A tryptophan stands out from one helix of this site, with a hydrophobic patch to one side and a run of polar and charged residues to the other. The target is an RNA polymerase sigma-70 region 2 domain-containing protein from an unclassified Curtobacterium, and the binder is an antibody Fv. Nothing here was measured: every structure and every effect on binding is a computed prediction.

Target: MDDDTGADAALLRRLANGDRAALADAFDRFAPTLVRSAWAVAASRQDVEEIVQDTFLTLWQQAATIDPATSALLPWLLVVCRDRARDQARRTERSADGRTQRGDRSRARRTKAVTHDEH

Starting antibody: VH: QVQLVQSGGEVKKPGASVKVSCKASGYNFGNLEISWVRQAPGQGLEWMGWIDNRHRVTKYAQKVQGRVSMTIDTHTSTANMELRSLRSDDTAVYYCAKMYDSFSLFFGGEDENVWGQGTTVTVSS VL: DVVMTQSPLSLPVTLGQPASISCRSSQSLLSSNGISSLSWFQQRPGQSPRRLIYKASNRDSGVPDRFSGSGSGTDFTLKISRVEAEDVGVYYCMQESFVPDTFGGGTKVEIK

This is the structural model for those sequences.
Amino acid sequence: MDDDTGADAALLRRLANGDRAALADAFDRFAPTLVRSAWAVAASRQDVEEIVQDTFLTLWQQAATIDPATSALLPWLLVVCRDRARDQARRTERSADGRTQRGDRSRARRTKAVTHDEH
Amino acid sequence: QVQLVQSGGEVKKPGASVKVSCKASGYNFGNLEISWVRQAPGQGLEWMGWIDNRHRVTKYAQKVQGRVSMTIDTHTSTANMELRSLRSDDTAVYYCAKMYDSFSLFFGGEDENVWGQGTTVTVSS
Amino acid sequence: DVVMTQSPLSLPVTLGQPASISCRSSQSLLSSNGISSLSWFQQRPGQSPRRLIYKASNRDSGVPDRFSGSGSGTDFTLKISRVEAEDVGVYYCMQESFVPDTFGGGTKVEIK
């Protein structure tokens, strides 16, 4: 049937069992797509690296909870990657945006960052 | 330890193209990222671009965008920079450099900076 | 593009005395985790550049401890605590926070 489903399942089992070589294998398979996705949003090389590394660390932490029969791994990784990239972009914008005293409301709304209270 | 050895100097006419090669040796080539930097006579350093071949990401300086191509041939461990439609102000020493060790968490990469010896390109009528 | 401004452009120094080179960026180099991606390079006469400092303050392997980097955000400094004869050359800062990476104009260090 689908070779990706079997390969994803095998990779996820190895990750869930703490096999560190599986993390390197996952990186080899998926990093090119995730790196390009991160470059679509991030402004710096260091930010891209952080986004992608955080994505794979999330995979490491949550591998046991991913059901390969119902979740393809690449789409799952892309969602995590996009969320990390958006959070980082919003933090950067919010840090740079000073609050104006007499505000044009349209400008203030344009720059309002999403809160990052999920820690 | 990575070593970078560049191709020899070249003399070109305006409108021609030049290809500068940069051969890497010293360890596993699979994670090689290469930056290209040039230096006109008596001038400072100018970043031209960067290639991450593993992730198929290439970035070029705006000044050379459209005229430059950067590639890495993993079989020969060779980075190539081609600059087309040469002008006299392209006369410079061209360097390849390993400046970045991206994703070292996953590869145990070394934090080192290595430069090639430079390739002099002279563009004259 | 981020503009990197170095001062001084020429720095005559006496052997054994300290030297200090300034680098200022046109916008902050801080990443979201508080790291400023600013490197310092040395180019001795007739040689390829050599990185001395990365991420503002980390000394590269094999670089003598008389070299130190400091600063964050927009203002950065390279210090040489006691200048030696082999320190002659041109020093460049470079930011790698934003693409394209950009160099400062250079500071020529000479022994007077």

Antibody residues carry H: or L: for the heavy or light chain and are numbered sequentially along each. Target residues have no prefix.

At the start, that tryptophan, W39, lies against H:W50, H:V57, H:K59 and L:V99. CDR-H3 covers the hydrophobic patch around F27, while the light chain faces the polar stretch around R45, which forms a salt bridge with L:D101. Each mutant is built on and compared with the best design so far, called the reference.

We begin with H:F107->L, which replaces a CDR-H3 ring resting against F27. As a result of this mutation, predicted affinity increases, and the mutant becomes the reference. Leucine keeps the contact with F27. A smaller aliphatic side chain may fit there more comfortably, though the contacts alone do not explain the gain.

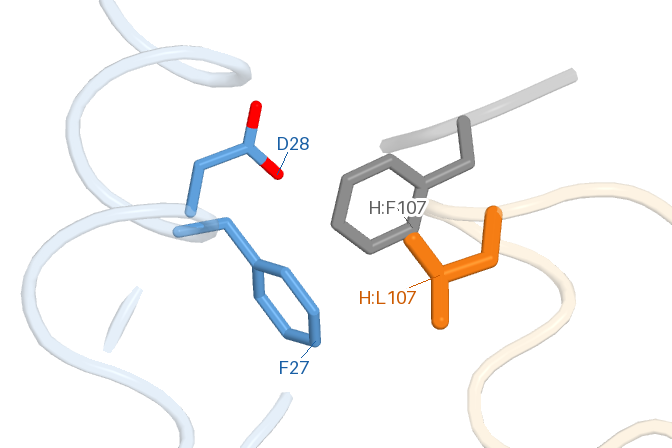
H:F107->L beside F27 and D28, with the old side chain in gray, the new one in orange and target residues in blue. Here and below, any dashes link polar atoms that lie close in one sampled model; the text goes by what most predictions agree on, which may be fewer bonds.

Next, H:L107->D alters that leucine on F27, and L:G34->S alters a CDR-L1 residue with no lasting target contact. Basically, the pair pushes predicted binding downward, so the reference stays. Neither new residue engages the target, and nearby contacts rearrange, with H:R54 reaching F27. A carboxylate is probably a poor substitute for leucine beside an aromatic ring, although losing the glycine could also matter.

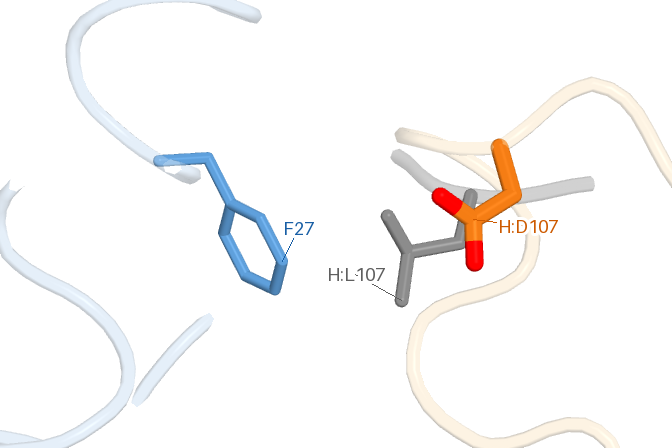
H:L107->D beside F27.

H:Y100->N replaces a CDR-H3 tyrosine that lies against R45 and hydrogen-bonds to it. With it comes L:S97->N in CDR-L3, where the serine now only grazes A43 and S44. The predicted effect on binding is favorable, and both mutations are carried forward. H:N100 has no steady partner, but L:N97 makes a backbone-to-backbone hydrogen bond with R45, rests against Q46 and bonds to its backbone. The longer polar side chain may hold this stretch better, but this comparison cannot divide the credit.

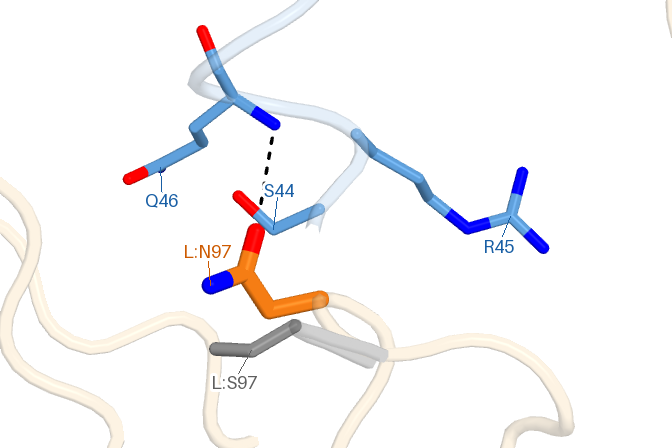
L:S97->N beside S44, R45 and Q46.

L:N97->S on its own takes away the asparagine that engages R45 and Q46. Grafting it onto the reference loosens the modelled grip on the target, so asparagine stays. Serine only brushes S44 and R45, and the neighboring L:E96 loses its backbone hydrogen bond to R45. Position 97 thus contributes in its own right, perhaps by seating the adjoining loop backbone as well.

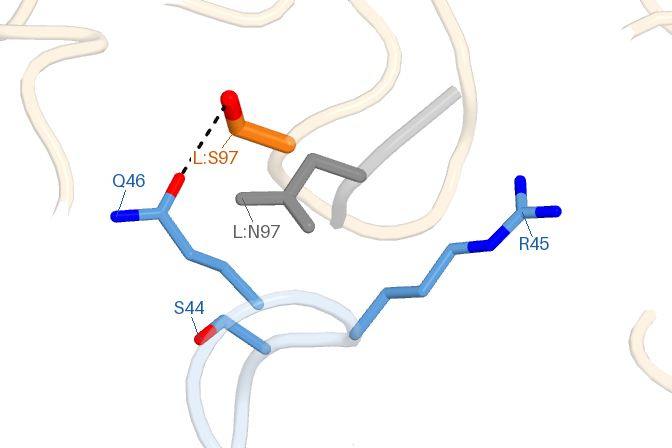
L:N97->S beside S44, R45 and Q46.

In CDR-H3, H:S102->T changes a serine at the fringe of E49, while H:L107->R changes the leucine on F27. After these mutations, the binder shows a large loss in predicted affinity, and neither is kept. Threonine remains marginal, arginine finds no steady partner, and the contacts of H:F103 with Q53 and H:L105 with L57 disappear. As with aspartate, a charge at 107 seems ill suited to the hydrophobic patch, though the branched threonine may also disturb the loop.

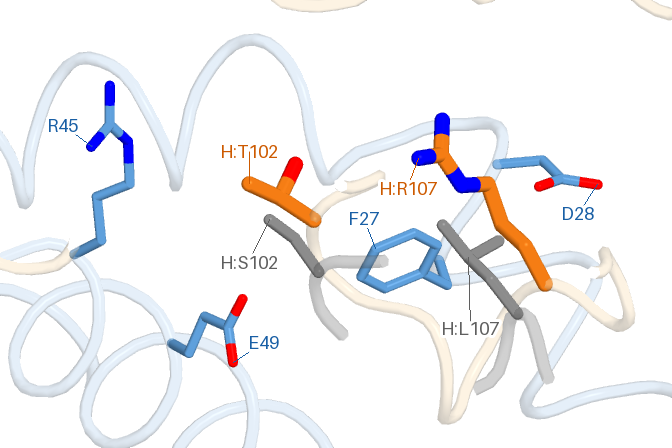
H:L107->R and H:S102->T with F27, D28, R45 and E49.

H:S104->R replaces a CDR-H3 serine that skims E49 and Q53, and L:N97->E replaces the asparagine on R45 and Q46. As a result, computed affinity increases, and this mutant becomes the reference. The arginine is as peripheral as the serine was. Glutamate keeps the backbone bond with R45 while lying against S44 and Q46 and hydrogen-bonding to both. Their hydroxyl and amide groups suit a carboxylate, which plausibly explains the gain, but a contribution from the arginine cannot be excluded.

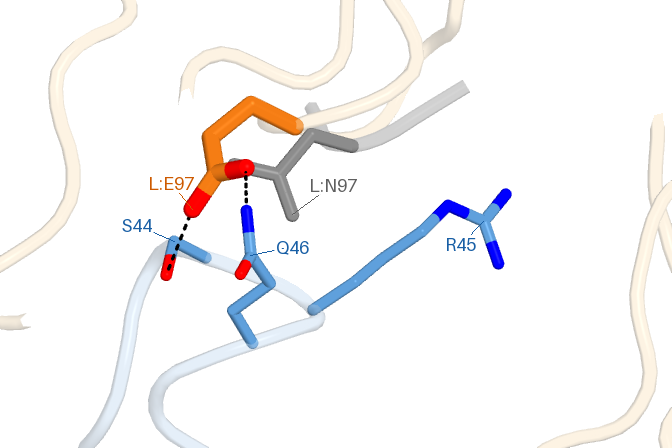
L:N97->E beside S44, R45 and Q46.

L:E97->S now exchanges the glutamate spanning S44, R45 and Q46 for the original serine. Basically, this pushes predicted binding sharply downward, and glutamate is retained. Serine manages only a backbone hydrogen bond to S44, and the backbone bonds from L:E96 to R45 and H:L105 to Q53 vanish. It appears too short to secure this stretch, with effects that reach the heavy chain.

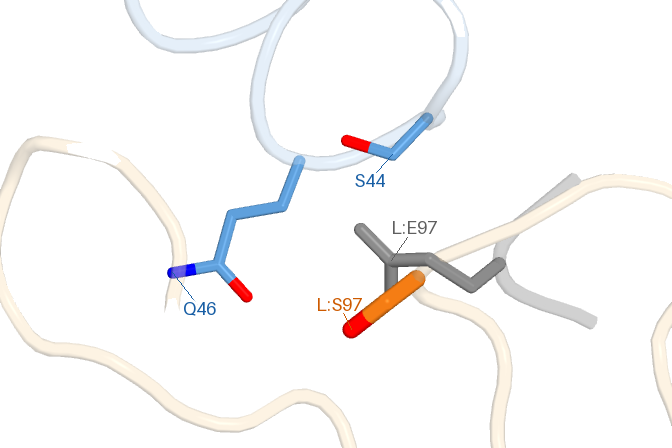
L:E97->S beside S44 and Q46.

Another mutant combines L:E97->S, at the same polar stretch, with H:R56->D in CDR-H2, where the arginine just reaches P32 and R36. The computed effect on binding is strongly unfavorable, and the reference stands. The antibody shifts on the target, and aspartate only grazes R36. L:E96 gains a salt bridge with R45, but the same two backbone bonds are lost. Since the serine is costly by itself, we learn little about position 56.

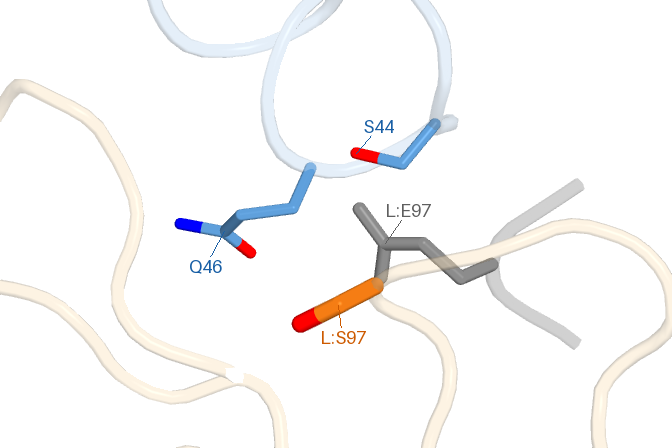
L:E97->S in the double mutant, beside S44 and Q46.

H:H55->Y enlarges a CDR-H2 histidine nestled against A31, P32 and V35. Grafting it onto the reference greatly loosens the predicted grip, so it is dropped. Tyrosine keeps those neighbors and adds F27, but the antibody moves. Despite new contacts elsewhere, H:F103 loses V52, Q53 and its backbone bond to E49. The larger ring probably fits this spot only at the expense of other interactions.

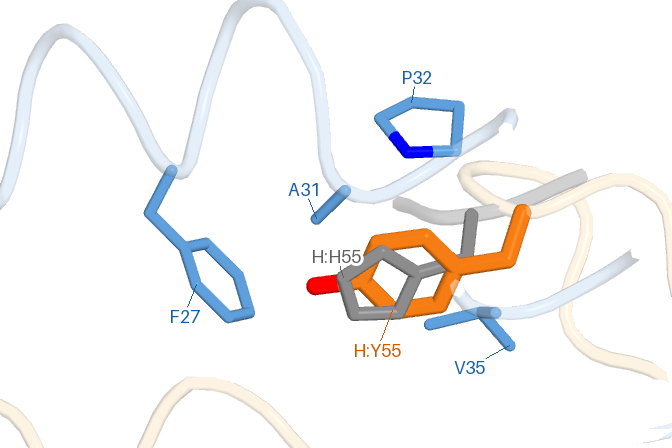
H:H55->Y beside F27, A31, P32 and V35.

The same H:H55->Y, against A31, P32 and V35, is then paired with H:L107->Y at the leucine on F27. After both mutations, predicted affinity falls far below that of the reference, which stays. Both tyrosines touch F27, H:Y55 makes a backbone hydrogen bond to R36, and H:Y107 bonds to D28. However, H:R54 loses its salt bridge with D28. Crowding is a possible cause, and the tyrosine at 107 cannot be judged separately.

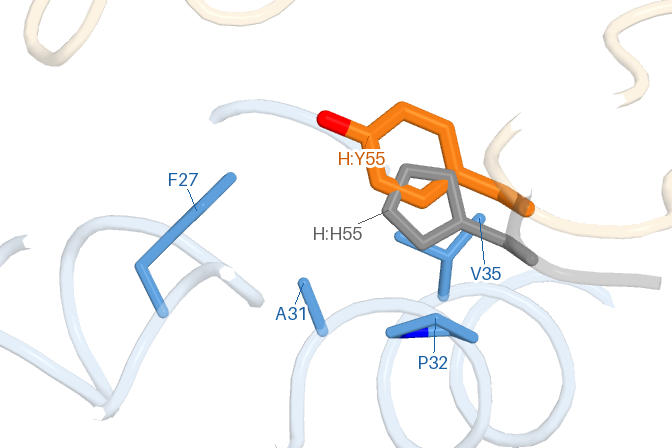
H:H55->Y in the double mutant, with F27, A31, P32 and V35.

H:N100->Y restores the starting tyrosine where asparagine has no steady target contact. As a result, predicted affinity decreases steeply, and asparagine is kept. Tyrosine does not recover its old contact with R45, and the binding pose changes. H:S102 gains hydrogen bonds to E49 and Q53, while H:F103 and H:L105 lose their backbone bonds to those residues. In this background, position 100 seems to act indirectly, by influencing how CDR-H3 sits.

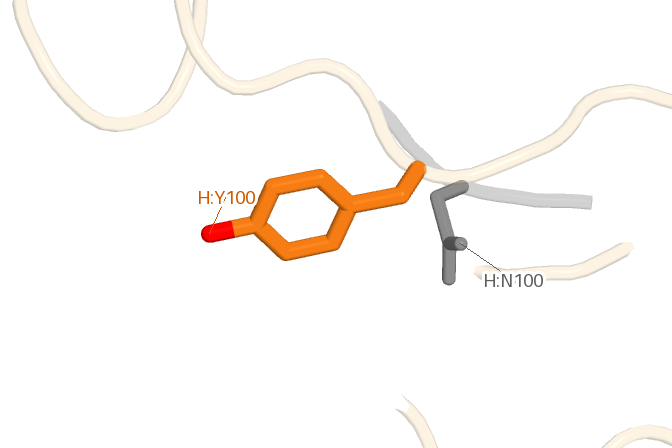
H:N100->Y, with no target residue near enough to be drawn.

H:F103->T replaces the ring lodged among F27, V35, E49, V52 and Q53, and L:D101->E lengthens the CDR-L3 acid paired with R45. Basically, the two push predicted binding far downward, and neither is adopted. The model cannot place this mutant reliably, so there are no new contacts to interpret. Threonine would likely leave the ring's space unfilled, and glutamate could misalign the salt bridge. Either or both may be responsible.

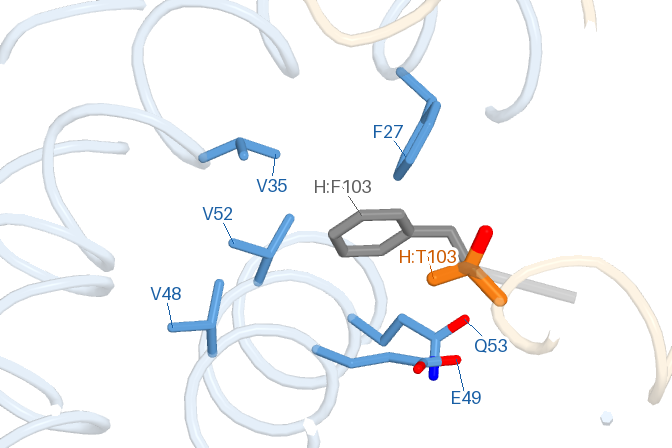
H:F103->T laid onto the reference pose, with F27, V35, V48, E49, V52 and Q53.

H:H55->Y and L:E97->S together change the histidine on A31, P32 and V35 and the glutamate on S44, R45 and Q46. Their predicted effect is strongly unfavorable, leaving the reference in place. Tyrosine keeps the histidine's neighbors, serine has only its backbone bond to S44, and the antibody shifts, drawing H:F103 off F27 and V52. Each mutation is harmful alone, and neither appears to compensate for the other.

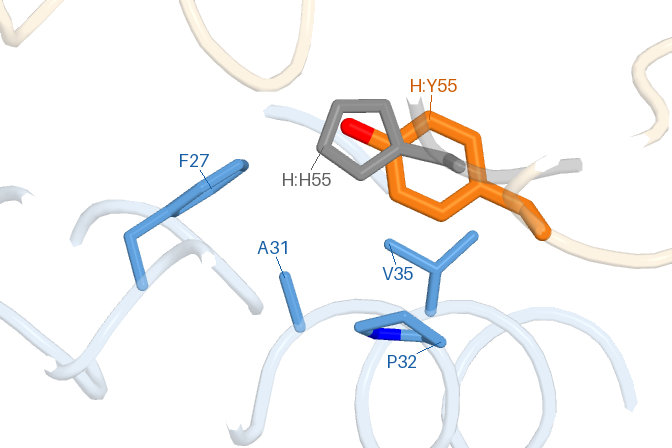
H:H55->Y in this pairing, shown with F27, A31, P32 and V35.

L:N33->G removes a CDR-L1 side chain that, in the reference, hydrogen-bonds to Q46. Grafting it in loosens the modelled grip considerably, so asparagine stays. Glycine makes only glancing contact with E50, and H:L105 loses its backbone bond to Q53. The missing amide probably matters, and glycine may also make the loop more flexible.

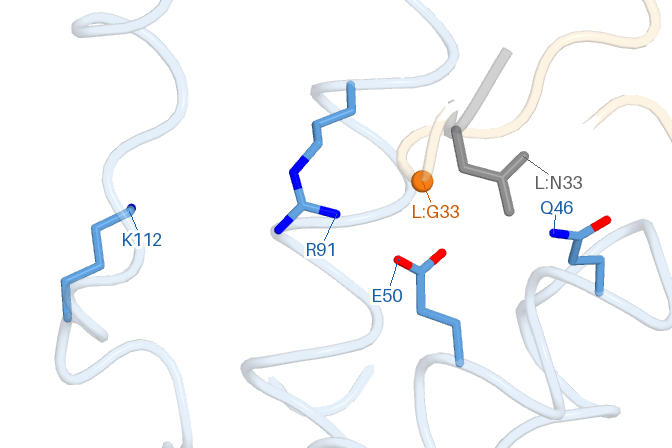
L:N33->G with Q46, E50, R91 and K112.

H:H55->Y, at the histidine on A31, P32 and V35, is also combined with H:N100->Y, at the asparagine with no steady partner. After these mutations, the binder shows a loss in predicted affinity, and the reference is retained. H:Y55 adds F27, H:Y100 remains unengaged, and the pose moves, separating H:R54 from D28 and H:L105 from Q53. The contacts do not explain why the loss is milder than with either mutation alone.

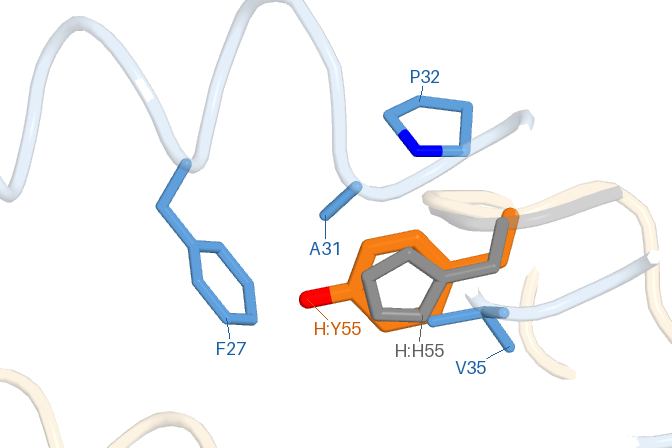
H:H55->Y in this combination, next to F27, A31, P32 and V35.

The best design overall carries H:Y100->N, H:S104->R, H:F107->L and L:S97->E. It is predicted to bind far better than the starting antibody, and its interface is modelled with confidence.

Final antibody: VH: QVQLVQSGGEVKKPGASVKVSCKASGYNFGNLEISWVRQAPGQGLEWMGWIDNRHRVTKYAQKVQGRVSMTIDTHTSTANMELRSLRSDDTAVYYCAKMNDSFRLFLGGEDENVWGQGTTVTVSS VL: DVVMTQSPLSLPVTLGQPASISCRSSQSLLSSNGISSLSWFQQRPGQSPRRLIYKASNRDSGVPDRFSGSGSGTDFTLKISRVEAEDVGVYYCMQEEFVPDTFGGGTKVEIK

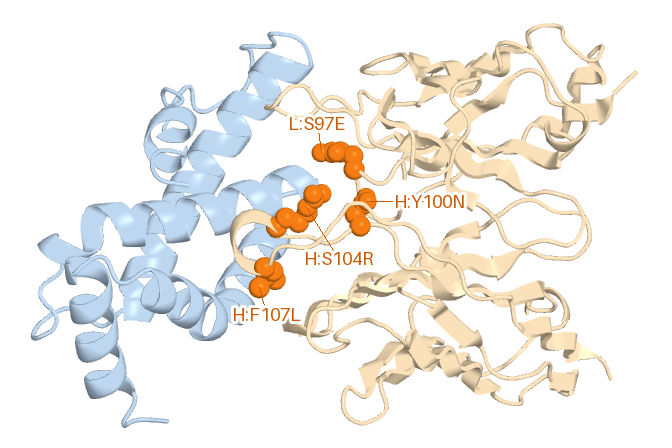
The final complex, with the target in pale blue, the antibody in pale orange and side chains that differ from the start as orange spheres.

On the hydrophobic patch around F27, the predictions favor nonpolar side chains: the rings of H:F103 and H:F106, with H:L105 alongside and leucine in preference to phenylalanine at heavy position 107. Nearby, they favor the compact H:H55 against A31, P32 and V35, with H:R54 paired to D28. W39 remains covered by H:W50, H:V57, H:K59 and L:V99, although no alternatives were tried there.

Along S44, R45 and Q46, they favor polar side chains long enough to hydrogen-bond. Glutamate and asparagine each outperform serine at light position 97, L:N33 supplies an amide for Q46, and L:D101 supplies the counter-charge for R45.

The predictions argue directly against tyrosine at heavy position 55 or, in the final background, 100, and against serine at light 97 or glycine at light 33. With less certainty, because the mutations came in pairs, they also disfavor a charge at heavy 107 and shrinking H:F103 while lengthening L:D101. Several weaker mutants gain contacts as CDR-H3 loses its hold on E49 or Q53, so judge each new contact by what it displaces.